Researcher: How does a nanobody grip a largely helical site where greasy side chains lie beside charged ones? The target is a DUF721 domain-containing protein from Acidobacteriota.

Target: MFSSKELAPGTIMKLIAAQPHSWGKVEASWHLAVGGAMARLSSPIREADGVIYVRAKDGRVAEQLDLHRRVIEGRLRELLGDAGRTFSVI

Starting nanobody: EVQLLESGGGEVQPGGSLRLSCAASGFTISNGIMSWYRQAPGKQREWVSTITLGGNTLYAESVKGRFTISRDNAKNTLYLQMSSLRAEDTAVYYCAKTTFLGGKITFVSVSWGQGTLVTVKP

Predicted structure:
Amino acid sequence: MFSSKELAPGTIMKLIAAQPHSWGKVEASWHLAVGGAMARLSSPIREADGVIYVRAKDGRVAEQLDLHRRVIEGRLRELLGDAGRTFSVI
Amino acid sequence: EVQLLESGGGEVQPGGSLRLSCAASGFTISNGIMSWYRQAPGKQREWVSTITLGGNTLYAESVKGRFTISRDNAKNTLYLQMSSLRAEDTAVYYCAKTTFLGGKITFVSVSWGQGTLVTVKP
């Protein structure tokens, strides 16, 4: 039995992870890795050598990103593989 | 208070085109990831396309080159332009505000529309 209330497992993460590398994939991965609130207060601006460079709105956002670094980097690695091993706030 | 209302579905011949619309209210569509999903009878709901905060787009391999996701921020409306339609595209199409619910950072819930039926005649 299929209904609208059985919708949407968290499978978007797996689907995004399977996409070819692109800036859209990096941006979607950032959103999924940090959540809606942090994604509106920060943005990836480039990627190089496995590092996602991110601009945060202010120092408090940067502190929150750093506080949750291990979880965020784990998600980025799952989504982006070698292209997203870590992030750096600039 | 969040509402997503899909429209534009209907019957079409193979090779035909349709444009689906999703009017959103209660939130701003450019503040998050917006997606289209579809569900054929007896099958699991399948991801079709995503547009990011920055307007970058992603597509399932099965629709790449045939479907185009877009949005009009002034109208708070998401679109799916479908072309070169095939019988396997027959499904109810859903607009979705999608977030990662399993995260340890705060997240917004998933909201769905009622869907619009697309039937591609054999």

Modeller: It has to cover nonpolar surface without leaving polar groups buried and unpaired. Every structure and binding effect here is computed rather than measured. Numbering runs sequentially along each chain, not by an antibody scheme.

Researcher: The first step is I33L in CDR1, where the binder's Ile33 rests against target Ala28, His31 and Leu32. What happens?

Modeller: It is predicted to boost binding and becomes the baseline, the design we build on. Leucine keeps those partners, perhaps fitting better because it branches farther from the backbone.

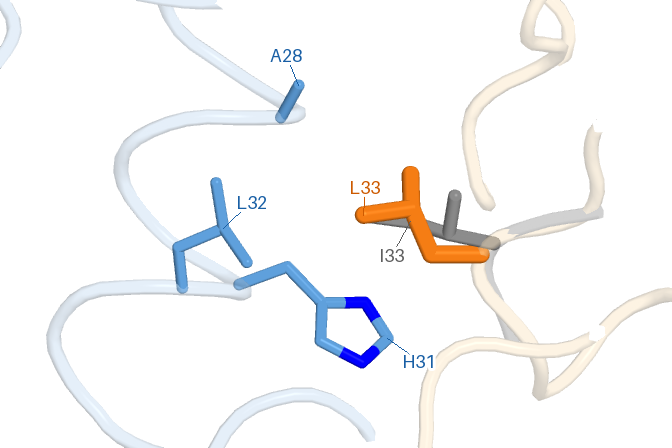
I33L beside Ala28, His31 and Leu32, with the old side chain gray, the new orange and target residues blue. These views use one predicted model apiece and draw its polar contacts as dashes; the text follows the consensus of the predictions, so the two can differ.

Researcher: What about L33S, putting serine against that same patch?

Modeller: Predicted binding diminishes sharply, and no reliable complex emerges. Serine is probably too small and polar to cover it.

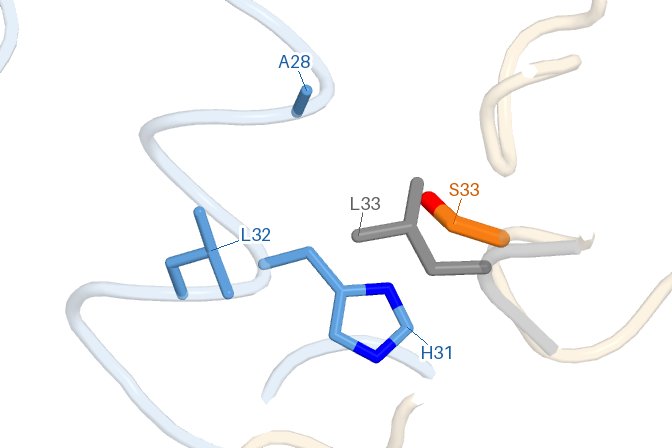
L33S laid onto the earlier pose, with target Ala28, His31 and Leu32.

Researcher: And L33N, facing the same residues?

Modeller: It is predicted to diminish binding greatly, leaving the pose uncertain. Asparagine is roughly leucine's size, which points to polarity as the problem.

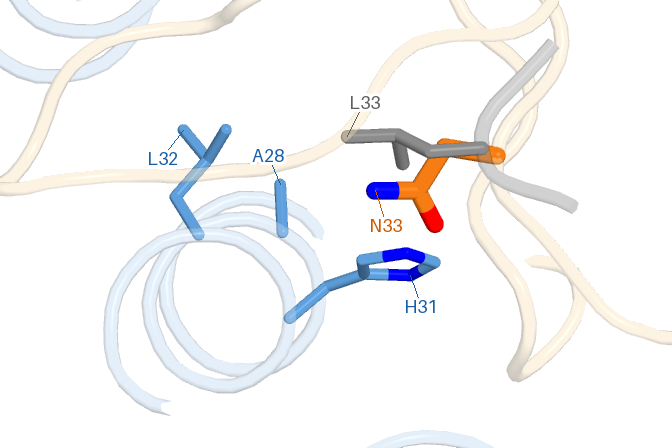
L33N laid onto the earlier pose, near target Ala28, His31 and Leu32.

Researcher: L33V/Y59N changes that position along with CDR2's Tyr59, which grazes target Gln19.

Modeller: Modelled binding diminishes steeply, without a dependable pose. Valine may lack reach, but either replacement could be responsible. Leu33 and Tyr59 stay.

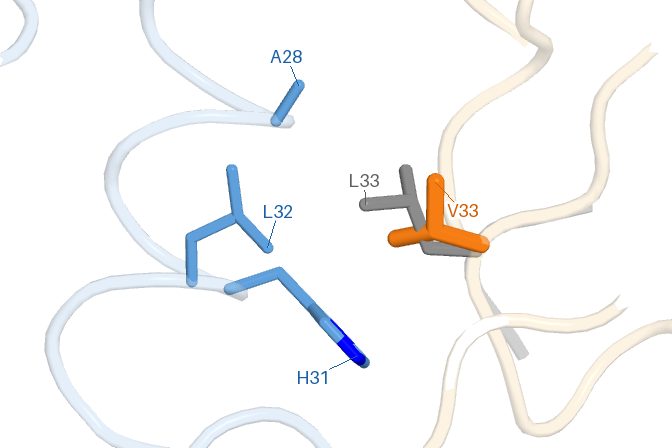
L33V with target Ala28, His31 and Leu32.

Researcher: In CDR3, Val110 leans on target Leu7. How does V110L fare?

Modeller: It is predicted to boost binding and is kept. Leucine only brushes target Ser3, Ser4 and Leu7, but binder Arg45 no longer sits near target Lys5, which may ease charge repulsion.

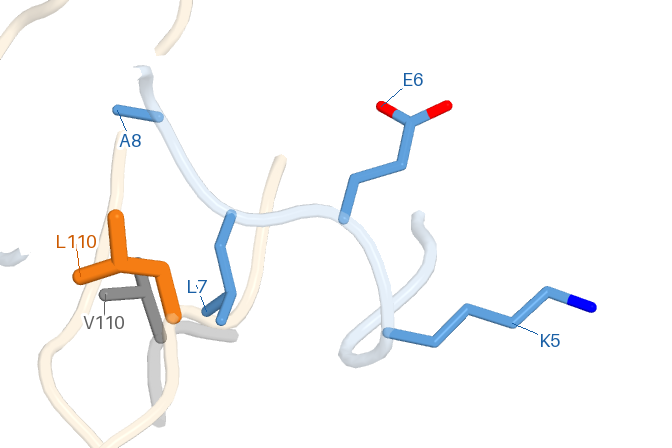
V110L with target Lys5, Glu6, Leu7 and Ala8.

Researcher: CDR2's Leu53 lies against target His31, Ala39 and Arg40. What does L53Q do?

Modeller: Binding is predicted to diminish, so leucine stays. Glutamine hydrogen-bonds to the backbone of Ala39, which apparently fails to repay the lost packing.

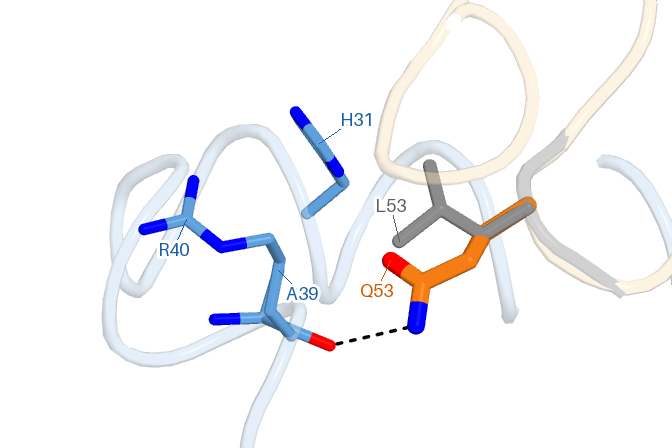
L53Q with target His31, Ala39 and Arg40.

Researcher: N31G removes a CDR1 side chain that touches target Arg40.

Modeller: This replacement is predicted to boost binding and joins the baseline. Glycine just skims target His31 and Arg40, while binder Val108 gains contact with target Leu32. Added backbone freedom may let the binder settle differently.

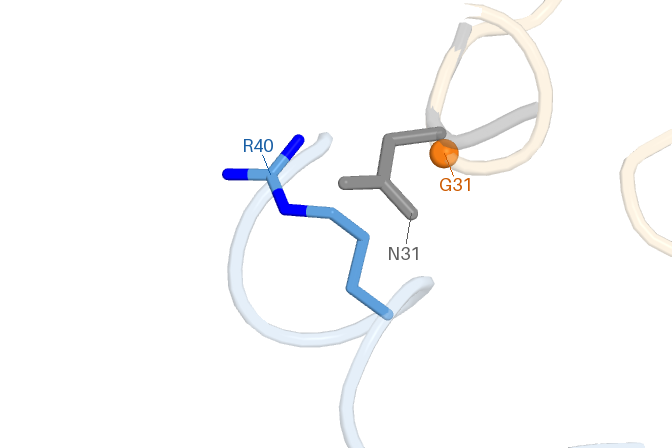
N31G with target Arg40.

Researcher: CDR2's Thr52 meets target Gly24, Glu27 and Ala28, hydrogen-bonding to Glu27. What about T52Y?

Modeller: It is predicted to diminish binding severely, with no trustworthy placement. So close to the helix, there is probably no room for a ring. Threonine stays.

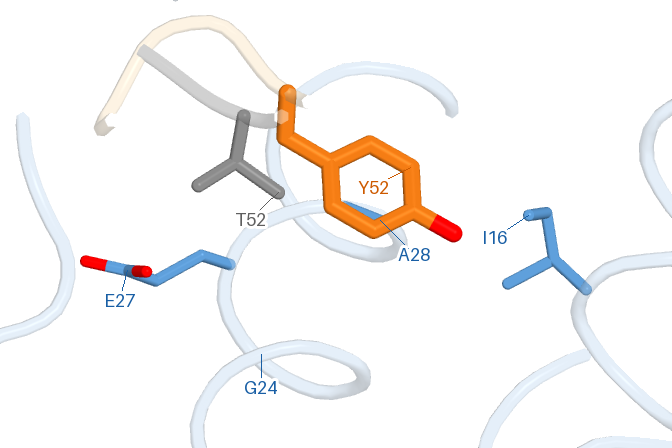
T52Y with target Ile16, Gly24, Glu27 and Ala28.

Researcher: Next is N56S/V108I. CDR2's Asn56 touches target Gly24 and hydrogen-bonds to Glu27; CDR3's Val108 contacts target Pro9, Ile12 and Leu32.

Modeller: Together they are predicted to boost binding, and both carry forward. Ser56 retains the Glu27 bond, Ile108 sits against target Met13 and Leu32, and binder Tyr37 picks up target Leu15. Better nonpolar packing is plausible, though neither replacement can be credited alone.

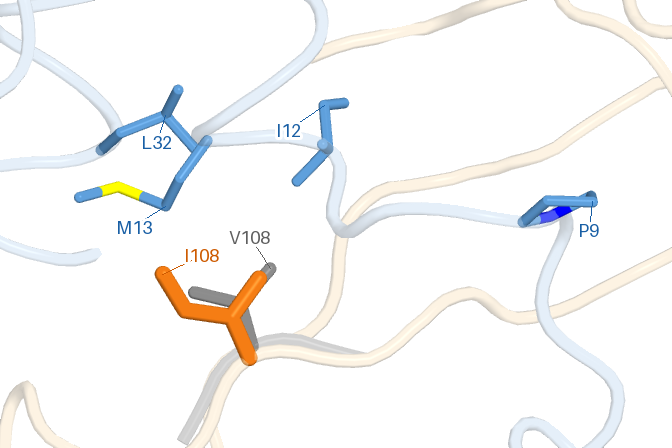
V108I with target Pro9, Ile12, Met13 and Leu32.

Researcher: And I105G/L110Y in CDR3? Ile105 touches target Val34 and makes a backbone hydrogen bond to Arg75; Leu110 grazes target Ser4, Leu7 and Ile12.

Modeller: Predicted binding is about unchanged, so the baseline stands. Gly105 only brushes Arg75, Tyr110 rests on Ile12, and binder Tyr37 loses target Leu15. Gains and losses may cancel.

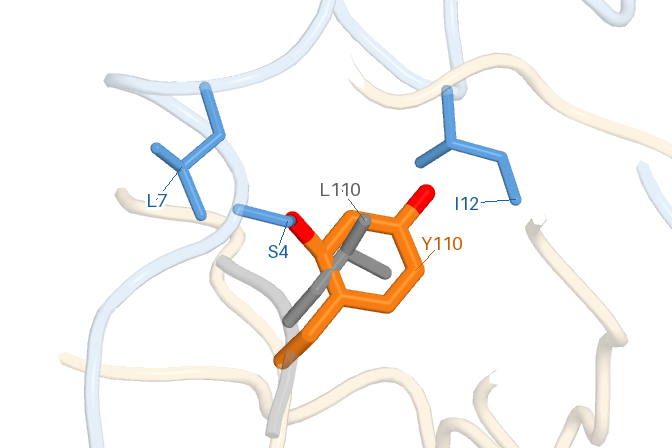
L110Y with target Ser4, Leu7 and Ile12.

Researcher: T106Y alters a CDR3 threonine in faint contact with target Arg75.

Modeller: Modelled binding holds level, and the replacement is dropped. Tyrosine lies against Arg75, but that contact may be too exposed to add much.

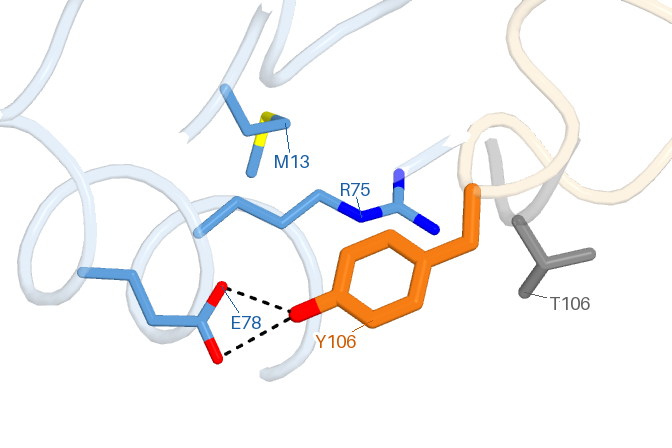
T106Y with target Met13, Arg75 and Glu78.

Researcher: L53F returns to the leucine on target His31, Ala39 and Arg40. What follows?

Modeller: Binding is predicted to diminish greatly, so Leu53 remains. Phenylalanine keeps His31 and reaches target Pro44, but leaves Ala39 and Arg40. Taken with glutamine, this suggests that both shape and nonpolar character matter here.

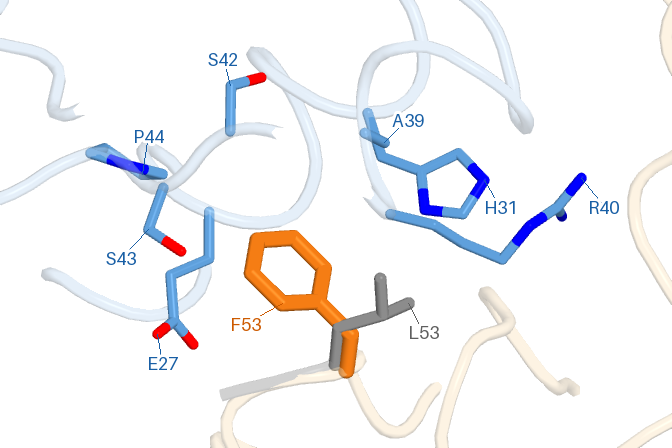
L53F with target His31, Ala39, Arg40 and Pro44.

Researcher: What of G32S/S111Y? CDR1's Gly32 skims target His31, and CDR3's Ser111 has no consistent partner.

Modeller: Little change in binding is predicted, and neither is kept. Ser32 still skims His31 and Tyr111 finds no lasting contact, so both seem peripheral.

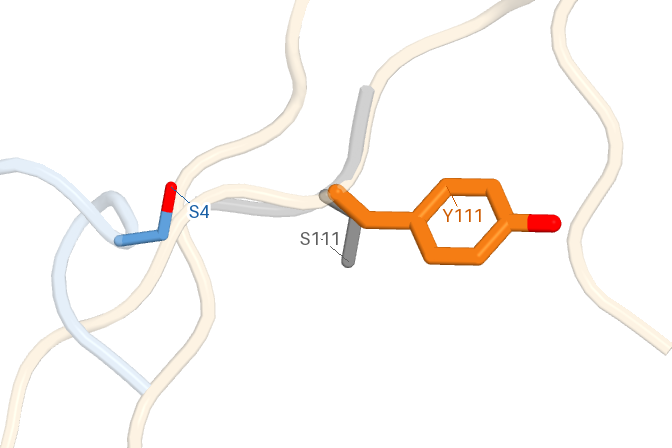
S111Y with target Ser4.

Researcher: I105Q replaces the isoleucine that touches target Val34 and bonds to Arg75.

Modeller: Expected binding stays much the same, as the baseline's Ile105 is retained. Glutamine trades Val34 for packing against Arg75 and keeps the backbone hydrogen bond, which presumably does not require isoleucine.

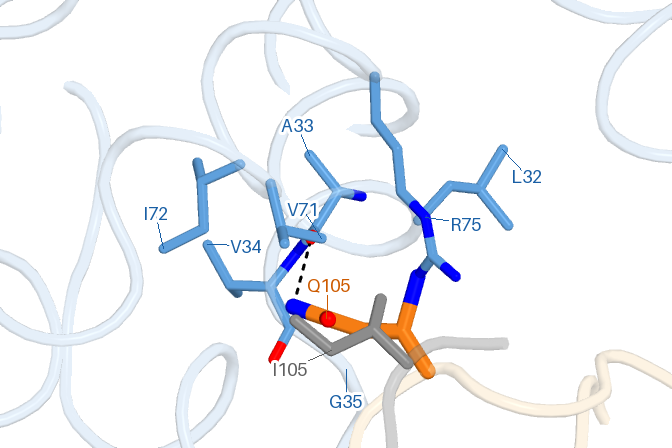
I105Q with target Val34, Val71, Ile72 and Arg75.

Researcher: How about T52K, at the threonine contacting target Gly24, Glu27 and Ala28?

Modeller: It is predicted to diminish binding drastically, and no credible pose results. Lysine could in principle pair with Glu27, but like tyrosine it is probably too large. Thr52 stays.

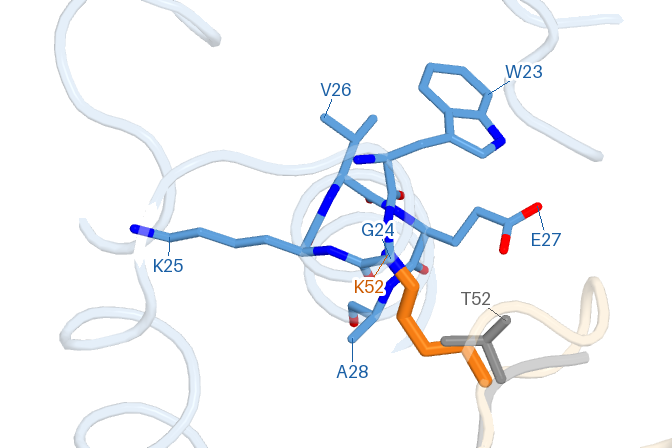
T52K laid onto the earlier pose, with target Gly24, Lys25, Glu27 and Ala28.

Researcher: And S111T, where serine has no regular target partner?

Modeller: The prediction is essentially neutral, so serine remains. Threonine also lacks steady contact, likely leaving its extra methyl nothing to cover.

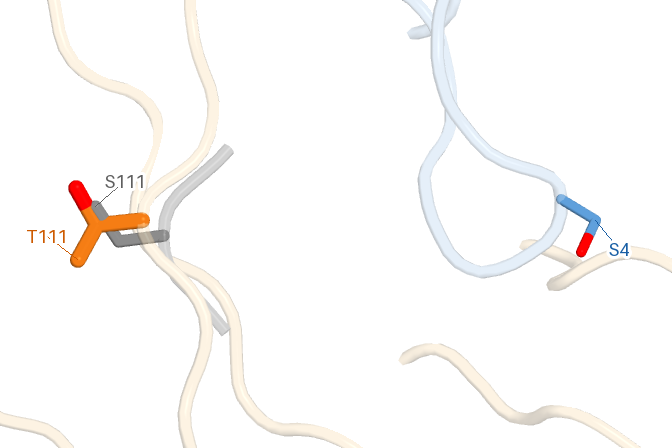
S111T with target Ser4.

Researcher: What does I105G do alone, at the residue meeting target Val34 and Arg75?

Modeller: Predicted binding hardly moves, and the baseline holds. Glycine loses the Val34 contact and the hydrogen bond, merely grazing Arg75. Those interactions apparently contribute little.

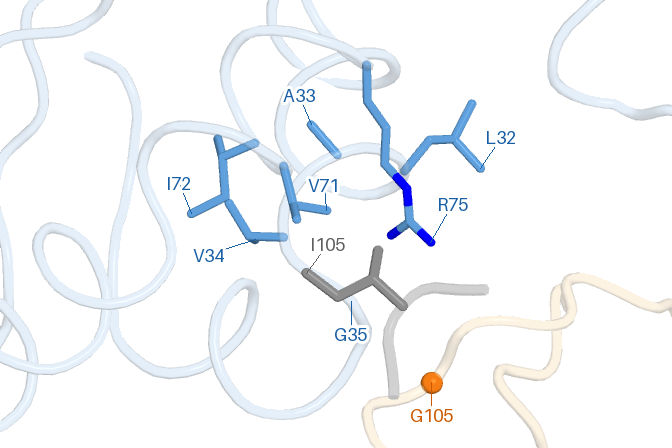
I105G with target Val34, Val71, Ile72 and Arg75.

Researcher: Consider L58A/F100Y. CDR2's Leu58 covers target Gly24 and Lys25; CDR3's Phe100 lies on target His31, Leu32, Gly35 and Gly36.

Modeller: This step is predicted to diminish binding heavily, with no settled pose, and is dropped. Alanine may remove useful packing, or tyrosine's hydroxyl may crowd the target backbone; the effects cannot be separated.

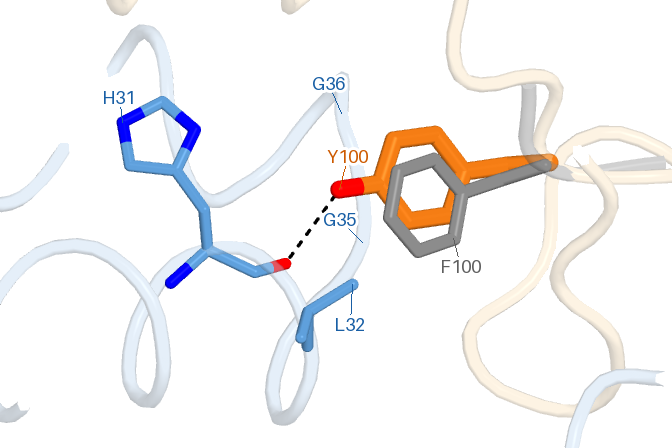
F100Y with target His31, Leu32, Gly35 and Gly36.

Researcher: Which design ranks highest overall?

Modeller: The one carrying N31G/I33L/N56S/V108I/V110L, a combination predicted to boost binding far above the start.

Final nanobody: EVQLLESGGGEVQPGGSLRLSCAASGFTISGGLMSWYRQAPGKQREWVSTITLGGSTLYAESVKGRFTISRDNAKNTLYLQMSSLRAEDTAVYYCAKTTFLGGKITFISLSWGQGTLVTVKP

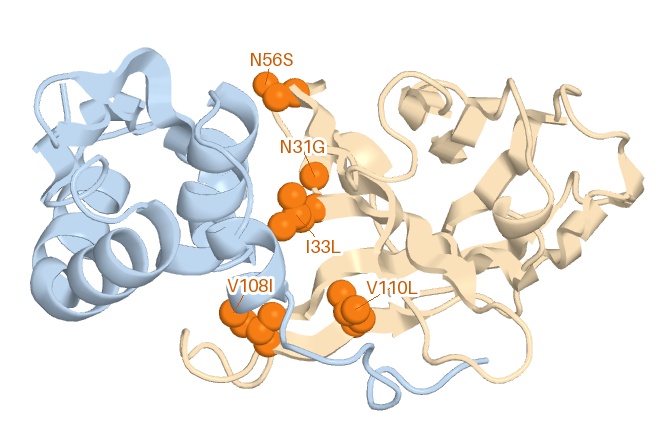
The final complex, with the target pale blue, the binder pale orange and side chains differing from the start as orange spheres.

Researcher: So what does this target want from a binder?

Modeller: The predictions favor closely fitted nonpolar side chains around target Ala28, His31, Leu32 and Ala39, most clearly leucines at binder positions 33 and 53. They also favor compact Thr52, hydrogen-bonded to target Glu27, and glycine at binder position 31. The binder's small polar Ser56 and nonpolar Leu58, Phe100 and Ile108 extend the interface, though their support comes only from paired replacements. Framework Tyr37 and Trp47 cover target Leu15 but go untested.

Binder positions 105, 106 and 111 appear tolerant, with no gain from the replacements tried. The predictions argue against polar residues at 33 or 53, a phenyl ring at 53, and long or bulky side chains at 52, even with a charge that complements the target.